# Side-chain swaps in a minibinder against a DUF488 protein

The target was a DUF488 domain-containing protein. Its binding site combined loops bearing exposed tryptophans with helical segments rich in positive charge. The binder was a helical miniprotein of 91 residues.

Target sequence: MNIKLKRTYDAPEANDGYRVLVDRLWPRGIKKENLHADEWAKTIAPTTECRKTFNHDPERFDSFVSTYTAELNSNPDAETFVEQLKKLDLTTVTLLFSDKDTKYNNAVVLKKWLESKLK

Starting binder: MTAKEQAKKIARKMLKEEDFSGFSAEEIIEIVQLAFGIDDEDEGADVLMNLLAGAAAIDDEDYREEYKEEYPEEYEKALKRGIKLYKKLLQ

Modelled complex:
């Protein structure tokens, strides 16, 4: 399974496969042409405490990785999400996120976590 | 039962339970459009965002706090509008 990351506001592409919004918040000002999300996985987004501690700060990213990974490991909805992806037998999953920082965000952490679970 | 009444029932359940599983993003917006008689998809998306804020005012402190931090200038308007819309939906 190939896991892609894409900002919610970027244009959908045919090779995106199964598109999943992985933020807690619905994206502000999202347009029709960018709405092609097959699922909103709201319940596996970082908790408020985890997000506040990170606060979009790249210097805090290593700590965020540890904390959010621990949250995912203990979240029954994250386990259910992994099982659903396996059952769908998907070639490509694209994780959609709204953060402007494409290197230091929640979707990056989730992708690595999913890769460890889907093997 | 009309399509509007069916959409209202689905929207109430979705928002009360915070369970959006089984629906694409487009379907969630279409449900809101049908529930409120909205023809324009962009207006439907705006109404959905306000509804999420309004429902969260009662049931989801985490969503509300994150909304306030990410969109501080729009928070009060979205909350006020969202509570009004959510109350209409529950009628």
């Amino acid at each position: 399974m190939n896991i892609k990351l894409k900002r919610t506001y970027d244009a959908p592409e045919a090779n995106d496969g199964y598109r999943v919004l992985v933020d807690r918040l619905w994206p502000r000002g999202i347009k029709k042409e960018n709405l092609h999300a097959d699922e909103w996985a709201k319940t596996i987004a970082p908790t408020t405490e985890c997000r506040k501690t990170f606060n979009h700060d790249p210097e805090r990213f290593d700590s965020f990785v540890s904390t959010y990974t621990a949250e995912l490991n203990s979240n029954p909805d994250a386990e259910t999400f992994v099982e659903q992806l396996k059952k769908l037998d998907l070639t490509t999953v694209t994780l959609l996120f709204s953060d402007k920082d494409t290197k230091y965000n929640n979707a990056v952490v989730l992708k690595k976590w999913l890769e460890s679970k889907l093997k | 039962m009309t399509a509007k009444e069916q959409a209202k029932k689905i929207a109430r359940k979705m928002l009360k339970e915070e369970d959006f599983s089984g629906f694409s993003a487009e379907e969630i917006i279409e449900i809101v459009q049908l529930a409120f008689g909205i023809d324009d998809e962009d207006e439907g998306a705006d109404v959905l965002m306000n509804l999420l804020a309004g429902a969260a005012a009662i049931d989801d402190e985490d969503y509300r706090e994150e909304y306030k931090e990410e969109y501080p200038e729009e928070y009060e308007k979205a909350l006020k509008r969202g509570i009004k819309l959510y109350k209409k939906l529950l009628q």

All structures and binding outcomes here were computed, and none was measured. Each candidate was made from the baseline, the best design up to that point, and compared with it.

## Glu18Gly

Glu18, in a binder loop, formed a salt bridge with target Lys42. Swapping it for glycine was expected to help greatly, and the candidate became the baseline. Gly18 hydrogen-bonded to Lys42 through its backbone instead. Glycine's flexibility may have let the loop settle more comfortably against the target.

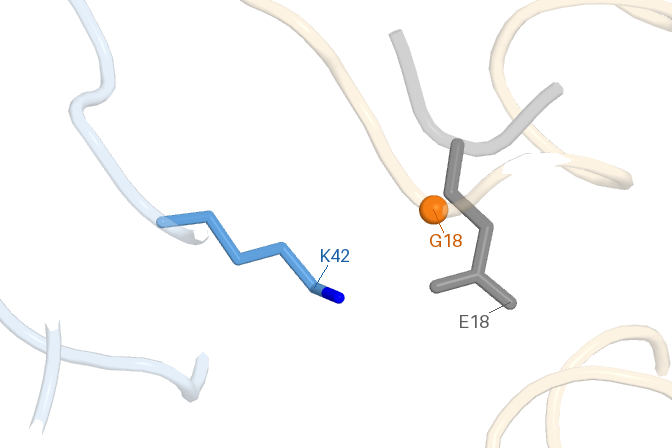
Glu18Gly beside target Lys42, with the old side chain in gray, the new one in orange and target residues in blue. Here and below, any dashes link polar atoms that lie close in one sampled model; some don't hold up in repeat predictions, and the text doesn't count them.

## Tyr63Glu

Tyr63, in the binder's fourth helix, lay against target Arg24, Leu25, Trp40 and Lys42. Glutamate here was expected to hurt badly. The candidate had no reliable docked position, suggesting that a charge complementary to the nearby basic residues could not replace the ring's broad packing surface.

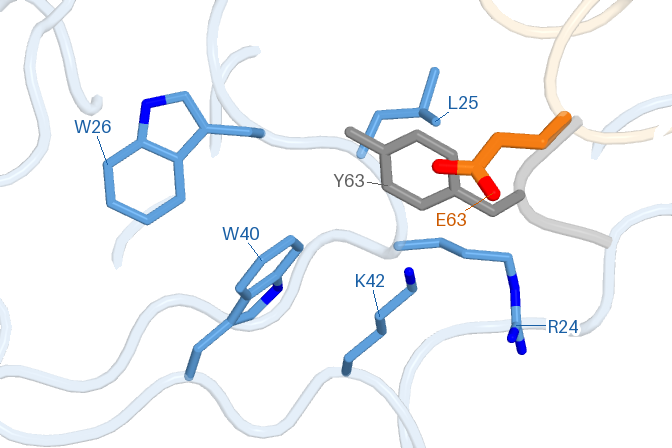
Tyr63Glu with target Arg24, Leu25, Trp26, Trp40 and Lys42.

## Met49Gln

In the baseline, Met49 of the binder's third helix touched target Trp26. The swap to glutamine was expected to help and was carried forward. Gln49 rested on target Arg28 and hydrogen-bonded to the backbone of Gly29, while binder Glu26 and Ile29 gained contact with target Lys32. An amide probably suited this loop's exposed backbone better than a thioether did.

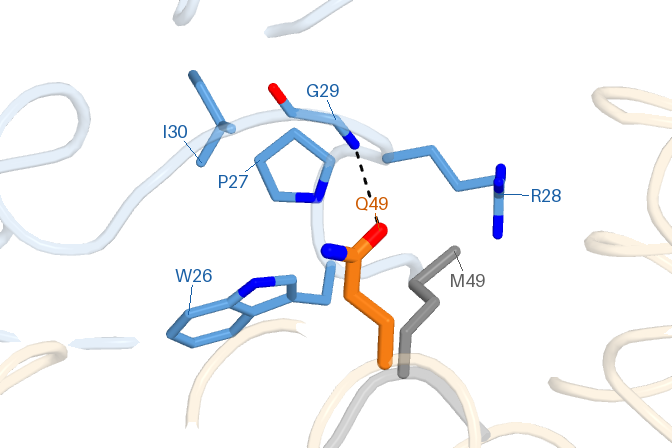
Met49Gln beside the target loop from Trp26 to Ile30.

## Glu69Ser + Glu74Asn

Glu69, in the binder's fourth helix, paired with target Arg51, and Glu74, in the fifth, leaned on target Arg28. Together these swaps were expected to hurt severely. No binding arrangement was predicted with confidence. Removing negative charge opposite arginines was a plausible cause, although neither swap was tested alone.

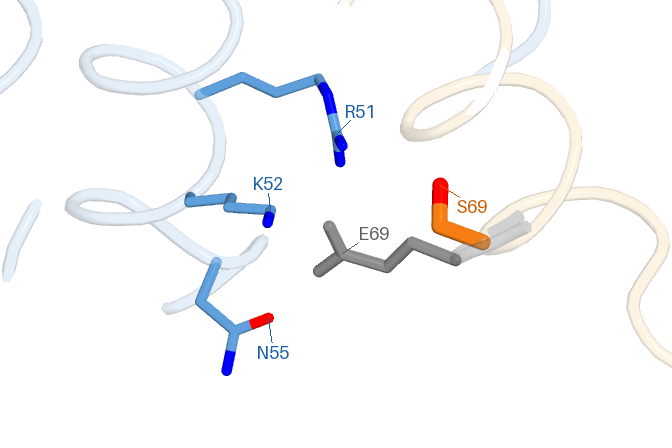
Glu69Ser, laid onto the earlier design's pose, with target Arg51, Lys52 and Asn55.

## Leu52Arg

Leu52, in the binder's third helix, contacted target Trp26 and Trp40. Arginine in its place was expected to hurt. Arg52 kept only Trp26, and the binder shifted, with its Phe20 leaving target Trp40 and Lys42 for Trp26. A long, charged side chain apparently fitted the tryptophan patch less well than a compact hydrophobic one.

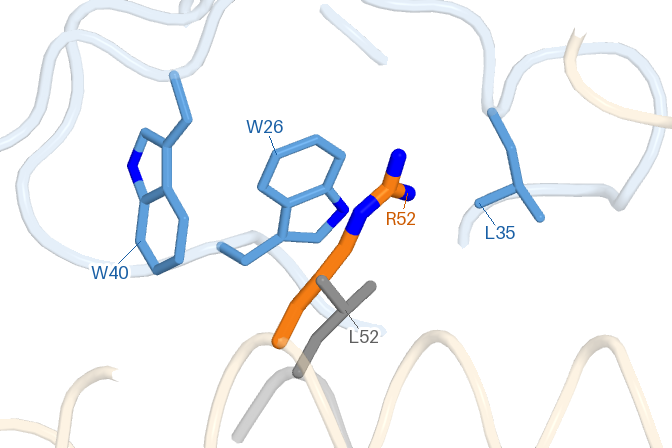
Leu52Arg with target Trp26, Leu35 and Trp40, the old binder laid onto the new pose.

## Gln49Leu

Binder Gln49 touched target Arg28 and hydrogen-bonded to the Gly29 backbone. The leucine candidate was expected to hurt binding substantially. Leu49 packed against Trp26 and Arg28 but could not make that bond, and hydrogen bonds from binder Asp62, Tyr67 and Tyr71 also disappeared. As with methionine, nonpolar contact seemed a poor substitute for the amide.

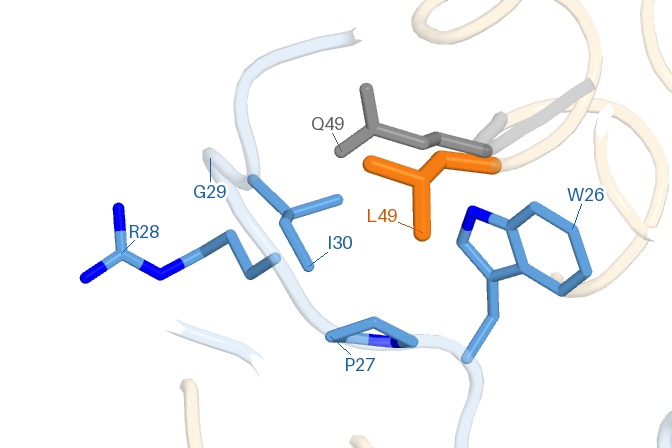
Gln49Leu with target Trp26, Pro27, Arg28, Gly29 and Ile30.

## Glu26Ser

Glu26, in the binder's second helix, lay against target Lys32 and hydrogen-bonded to His36. Serine was expected to make little difference, so the baseline stood. Ser26 only grazed Lys32, while binder Gln49 gained hydrogen bonds to the backbone of target Trp26 and Pro27. Either the glutamate's contacts mattered little or these gains offset their loss.

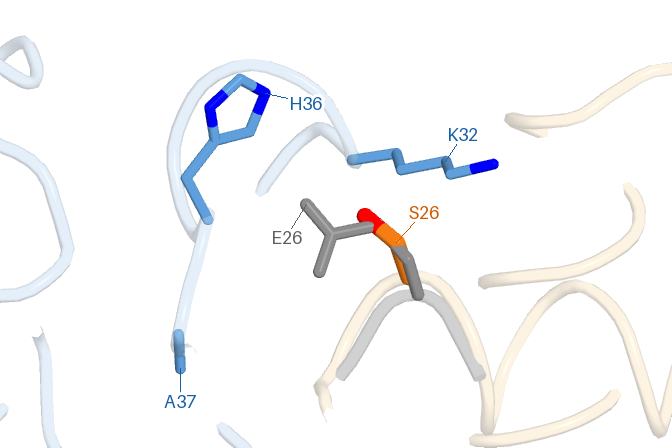
Glu26Ser near target Lys32, His36 and Ala37.

## Phe20Leu

Binder loop residue Phe20 rested on target Trp40 and Lys42. Leucine was expected to hurt considerably. It reached only Trp40, and packing was also lost between binder Ala25 and target Leu35, and between binder Ile29 and target Trp26. The larger, flat ring probably helped seat the adjoining helix.

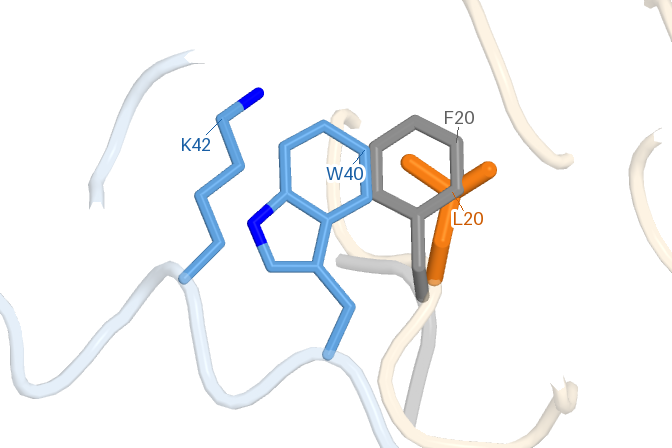
Phe20Leu against target Trp40 and Lys42.

## Asp60Leu

Asp60, in the loop before the binder's fourth helix, made a salt bridge with target Lys42. This swap was expected to hurt a great deal. The model could not place the candidate confidently. Leucine could not pair with the lysine and may also have disturbed the loop's shape.

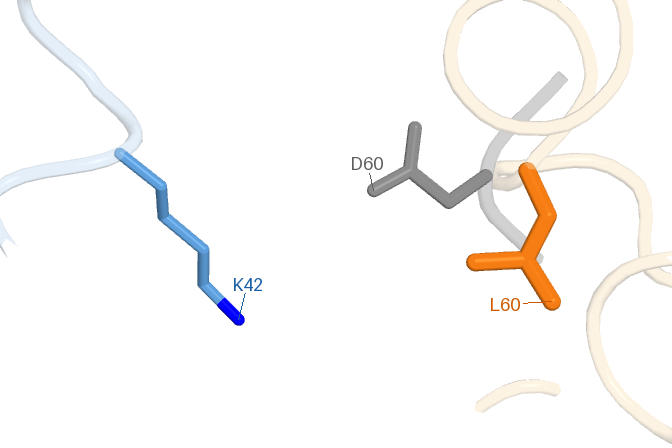
Asp60Leu beside target Lys42.

## Glu26Asp + Ala53Leu

Binder Glu26 contacted target Lys32 and His36, whereas Ala53, in the third helix, had no persistent target contact. The pair was expected to help, and both swaps entered the baseline. Asp26 preserved the glutamate's contacts, Leu53 stayed off the interface, and binder Glu30 gained packing on Lys32. The shorter acid or better packing within the binder might have contributed, but the effects could not be separated.

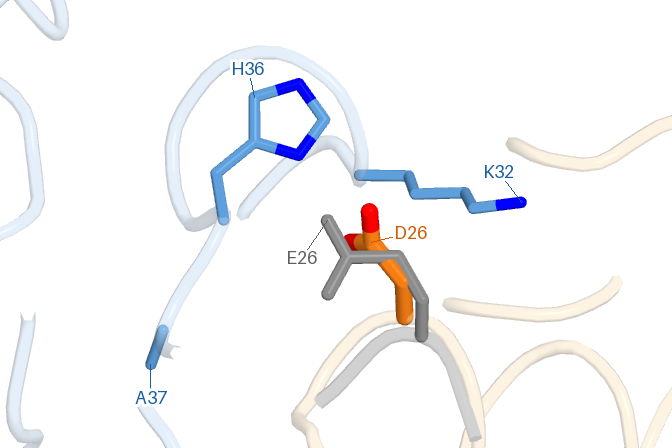
Glu26Asp with target Lys32, His36 and Ala37.

## Ala25Asn

Ala25, in the binder's second helix, nestled against target Trp26, Leu35 and Ala37, with a backbone-to-backbone hydrogen bond to Ala37. Asparagine was expected to hurt markedly. The hydrogen bond survived, but the Leu35 contact did not. This close, nonpolar spot probably accommodated a methyl group more readily than a larger amide.

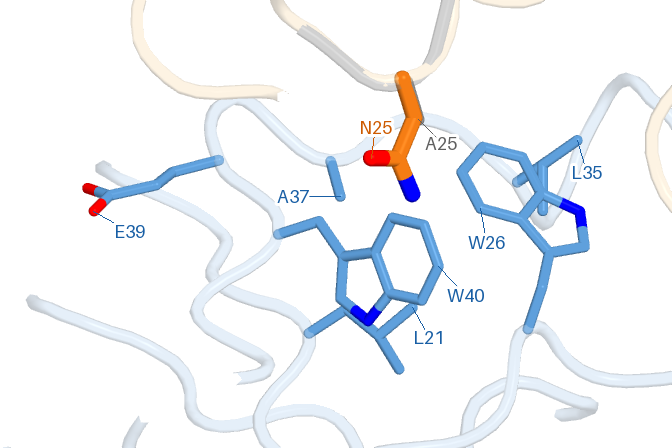
Ala25Asn among target Trp26, Leu35, Ala37 and Trp40.

## Tyr63Phe

Besides packing on target Arg24, Leu25, Trp40 and Lys42, binder Tyr63 now hydrogen-bonded to the Trp26 backbone. Removing its hydroxyl was expected to hurt greatly. Phe63 lost both that bond and the Trp40 contact. Taken with the glutamate candidate, this suggested that the site needed the ring and hydroxyl together.

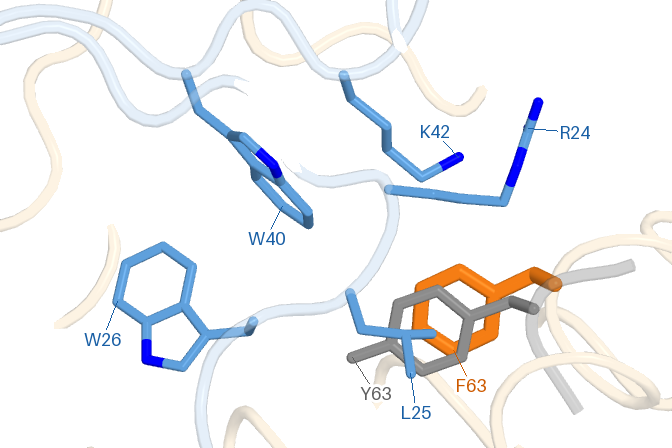
Tyr63Phe with target Arg24, Leu25, Trp26, Trp40 and Lys42.

## Gly22Ala + Asp42Glu

Binder loop residue Gly22 had no lasting target contact, and Asp42, in the third helix, only brushed target Lys31. The combination was expected to hurt. Neither position's contacts changed, although binder Gln49 lost its bond to target Gly29 and binder Glu30 its packing on Lys32. Reduced loop flexibility was possible, but neither swap could be singled out.

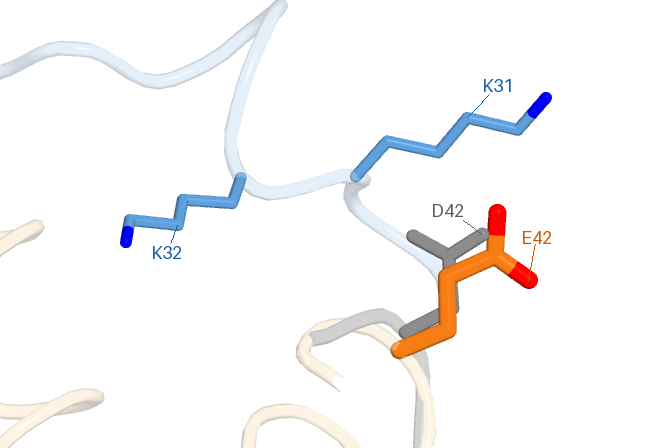
Asp42Glu near target Lys31 and Lys32.

## Leu79Lys + Gly82Ala

Leu79 and Gly82, in the binder's fifth helix, made no steady contact with the target. These swaps were expected neither to help nor to hurt appreciably and were not kept. Both new residues remained off the interface, and contacts gained and lost elsewhere may have balanced.

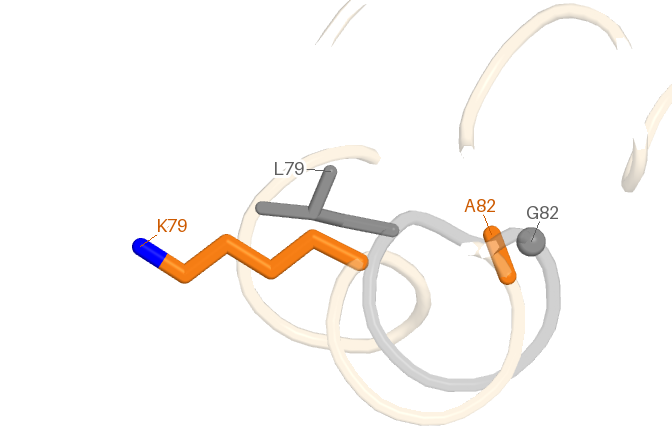
Leu79Lys + Gly82Ala, with no target residue close enough to be drawn.

## Ile29Glu

Ile29, in the binder's second helix, packed against target Trp26 and Lys32. Introducing glutamate was expected to hurt. Glu29 touched both residues but formed no salt bridge, and binder Asp26 and Glu30 lost contacts with Lys32. Another acid may have crowded those negative charges while offering the tryptophan a less hydrophobic partner.

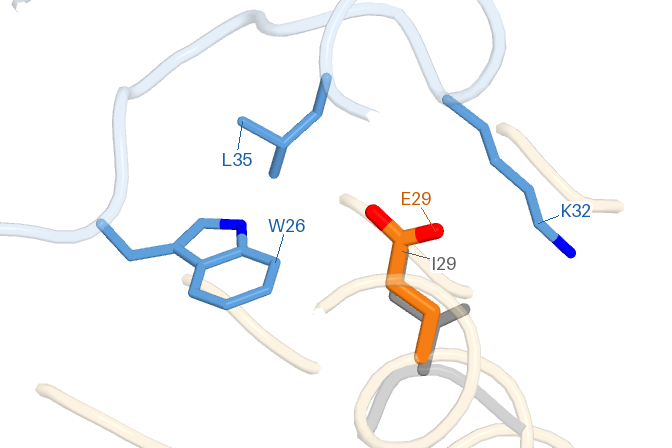
Ile29Glu with target Trp26, Lys32 and Leu35.

## Gln33Tyr

Gln33, also in the binder's second helix, made only glancing contact with target Lys32. Tyrosine here was expected to hurt. Tyr33 found no stable partner, and salt bridges from binder Glu41 to target Lys32 and binder Glu69 to target Lys52 were lost. The ring may have disturbed the arrangement around Lys32, though the more distant loss had no evident explanation.

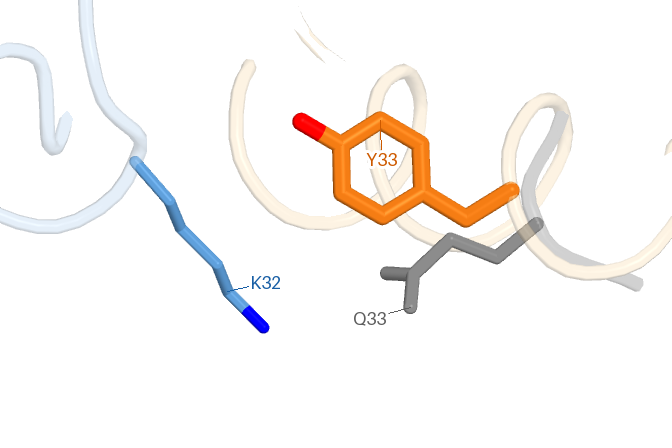
Gln33Tyr near target Lys32.

## The resulting design

The best design overall carried Glu18Gly + Glu26Asp + Met49Gln + Ala53Leu. It was predicted to bind far better than the starting binder, with a confidently modelled interface.

Final binder: MTAKEQAKKIARKMLKEGDFSGFSADEIIEIVQLAFGIDDEDEGADVLQNLLLGAAAIDDEDYREEYKEEYPEEYEKALKRGIKLYKKLLQ

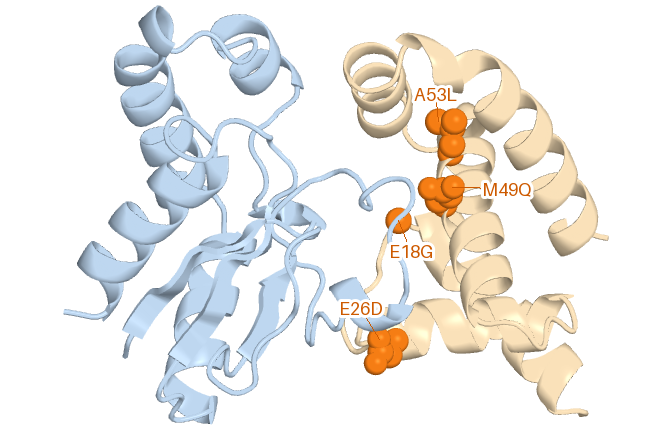
The final complex, with the target in pale blue, the binder in pale orange and side chains differing from the start as orange spheres.

## What the target favored in a binder

The predictions favored close nonpolar packing around target Trp26 and Trp40, supplied by binder Phe20, Ala25, Ile29 and Leu52, along with the untested Leu48. Position 20 did better with an aromatic ring, position 25 with a small side chain, and positions 29 and 52 with branched hydrophobic ones. Hydrogen bonds to the target's loop backbone also appeared important: tyrosine was preferred at binder position 63, and glutamine at 49.

Around this core, the models favored acids facing basic target residues, most clearly binder Asp60 opposite Lys42. Binder Glu69 and Glu74, opposite Arg51 and Arg28, were supported only as a pair. Not every acid was needed, since position 26 tolerated serine and position 18 did much better with glycine, although Gly18 kept no steady target contact in the final model.

The predictions argued against placing charges on the tryptophan patch, enlarging Ala25, adding a bulky ring at position 33, or removing the polar groups of Gln49, Asp60 and Tyr63.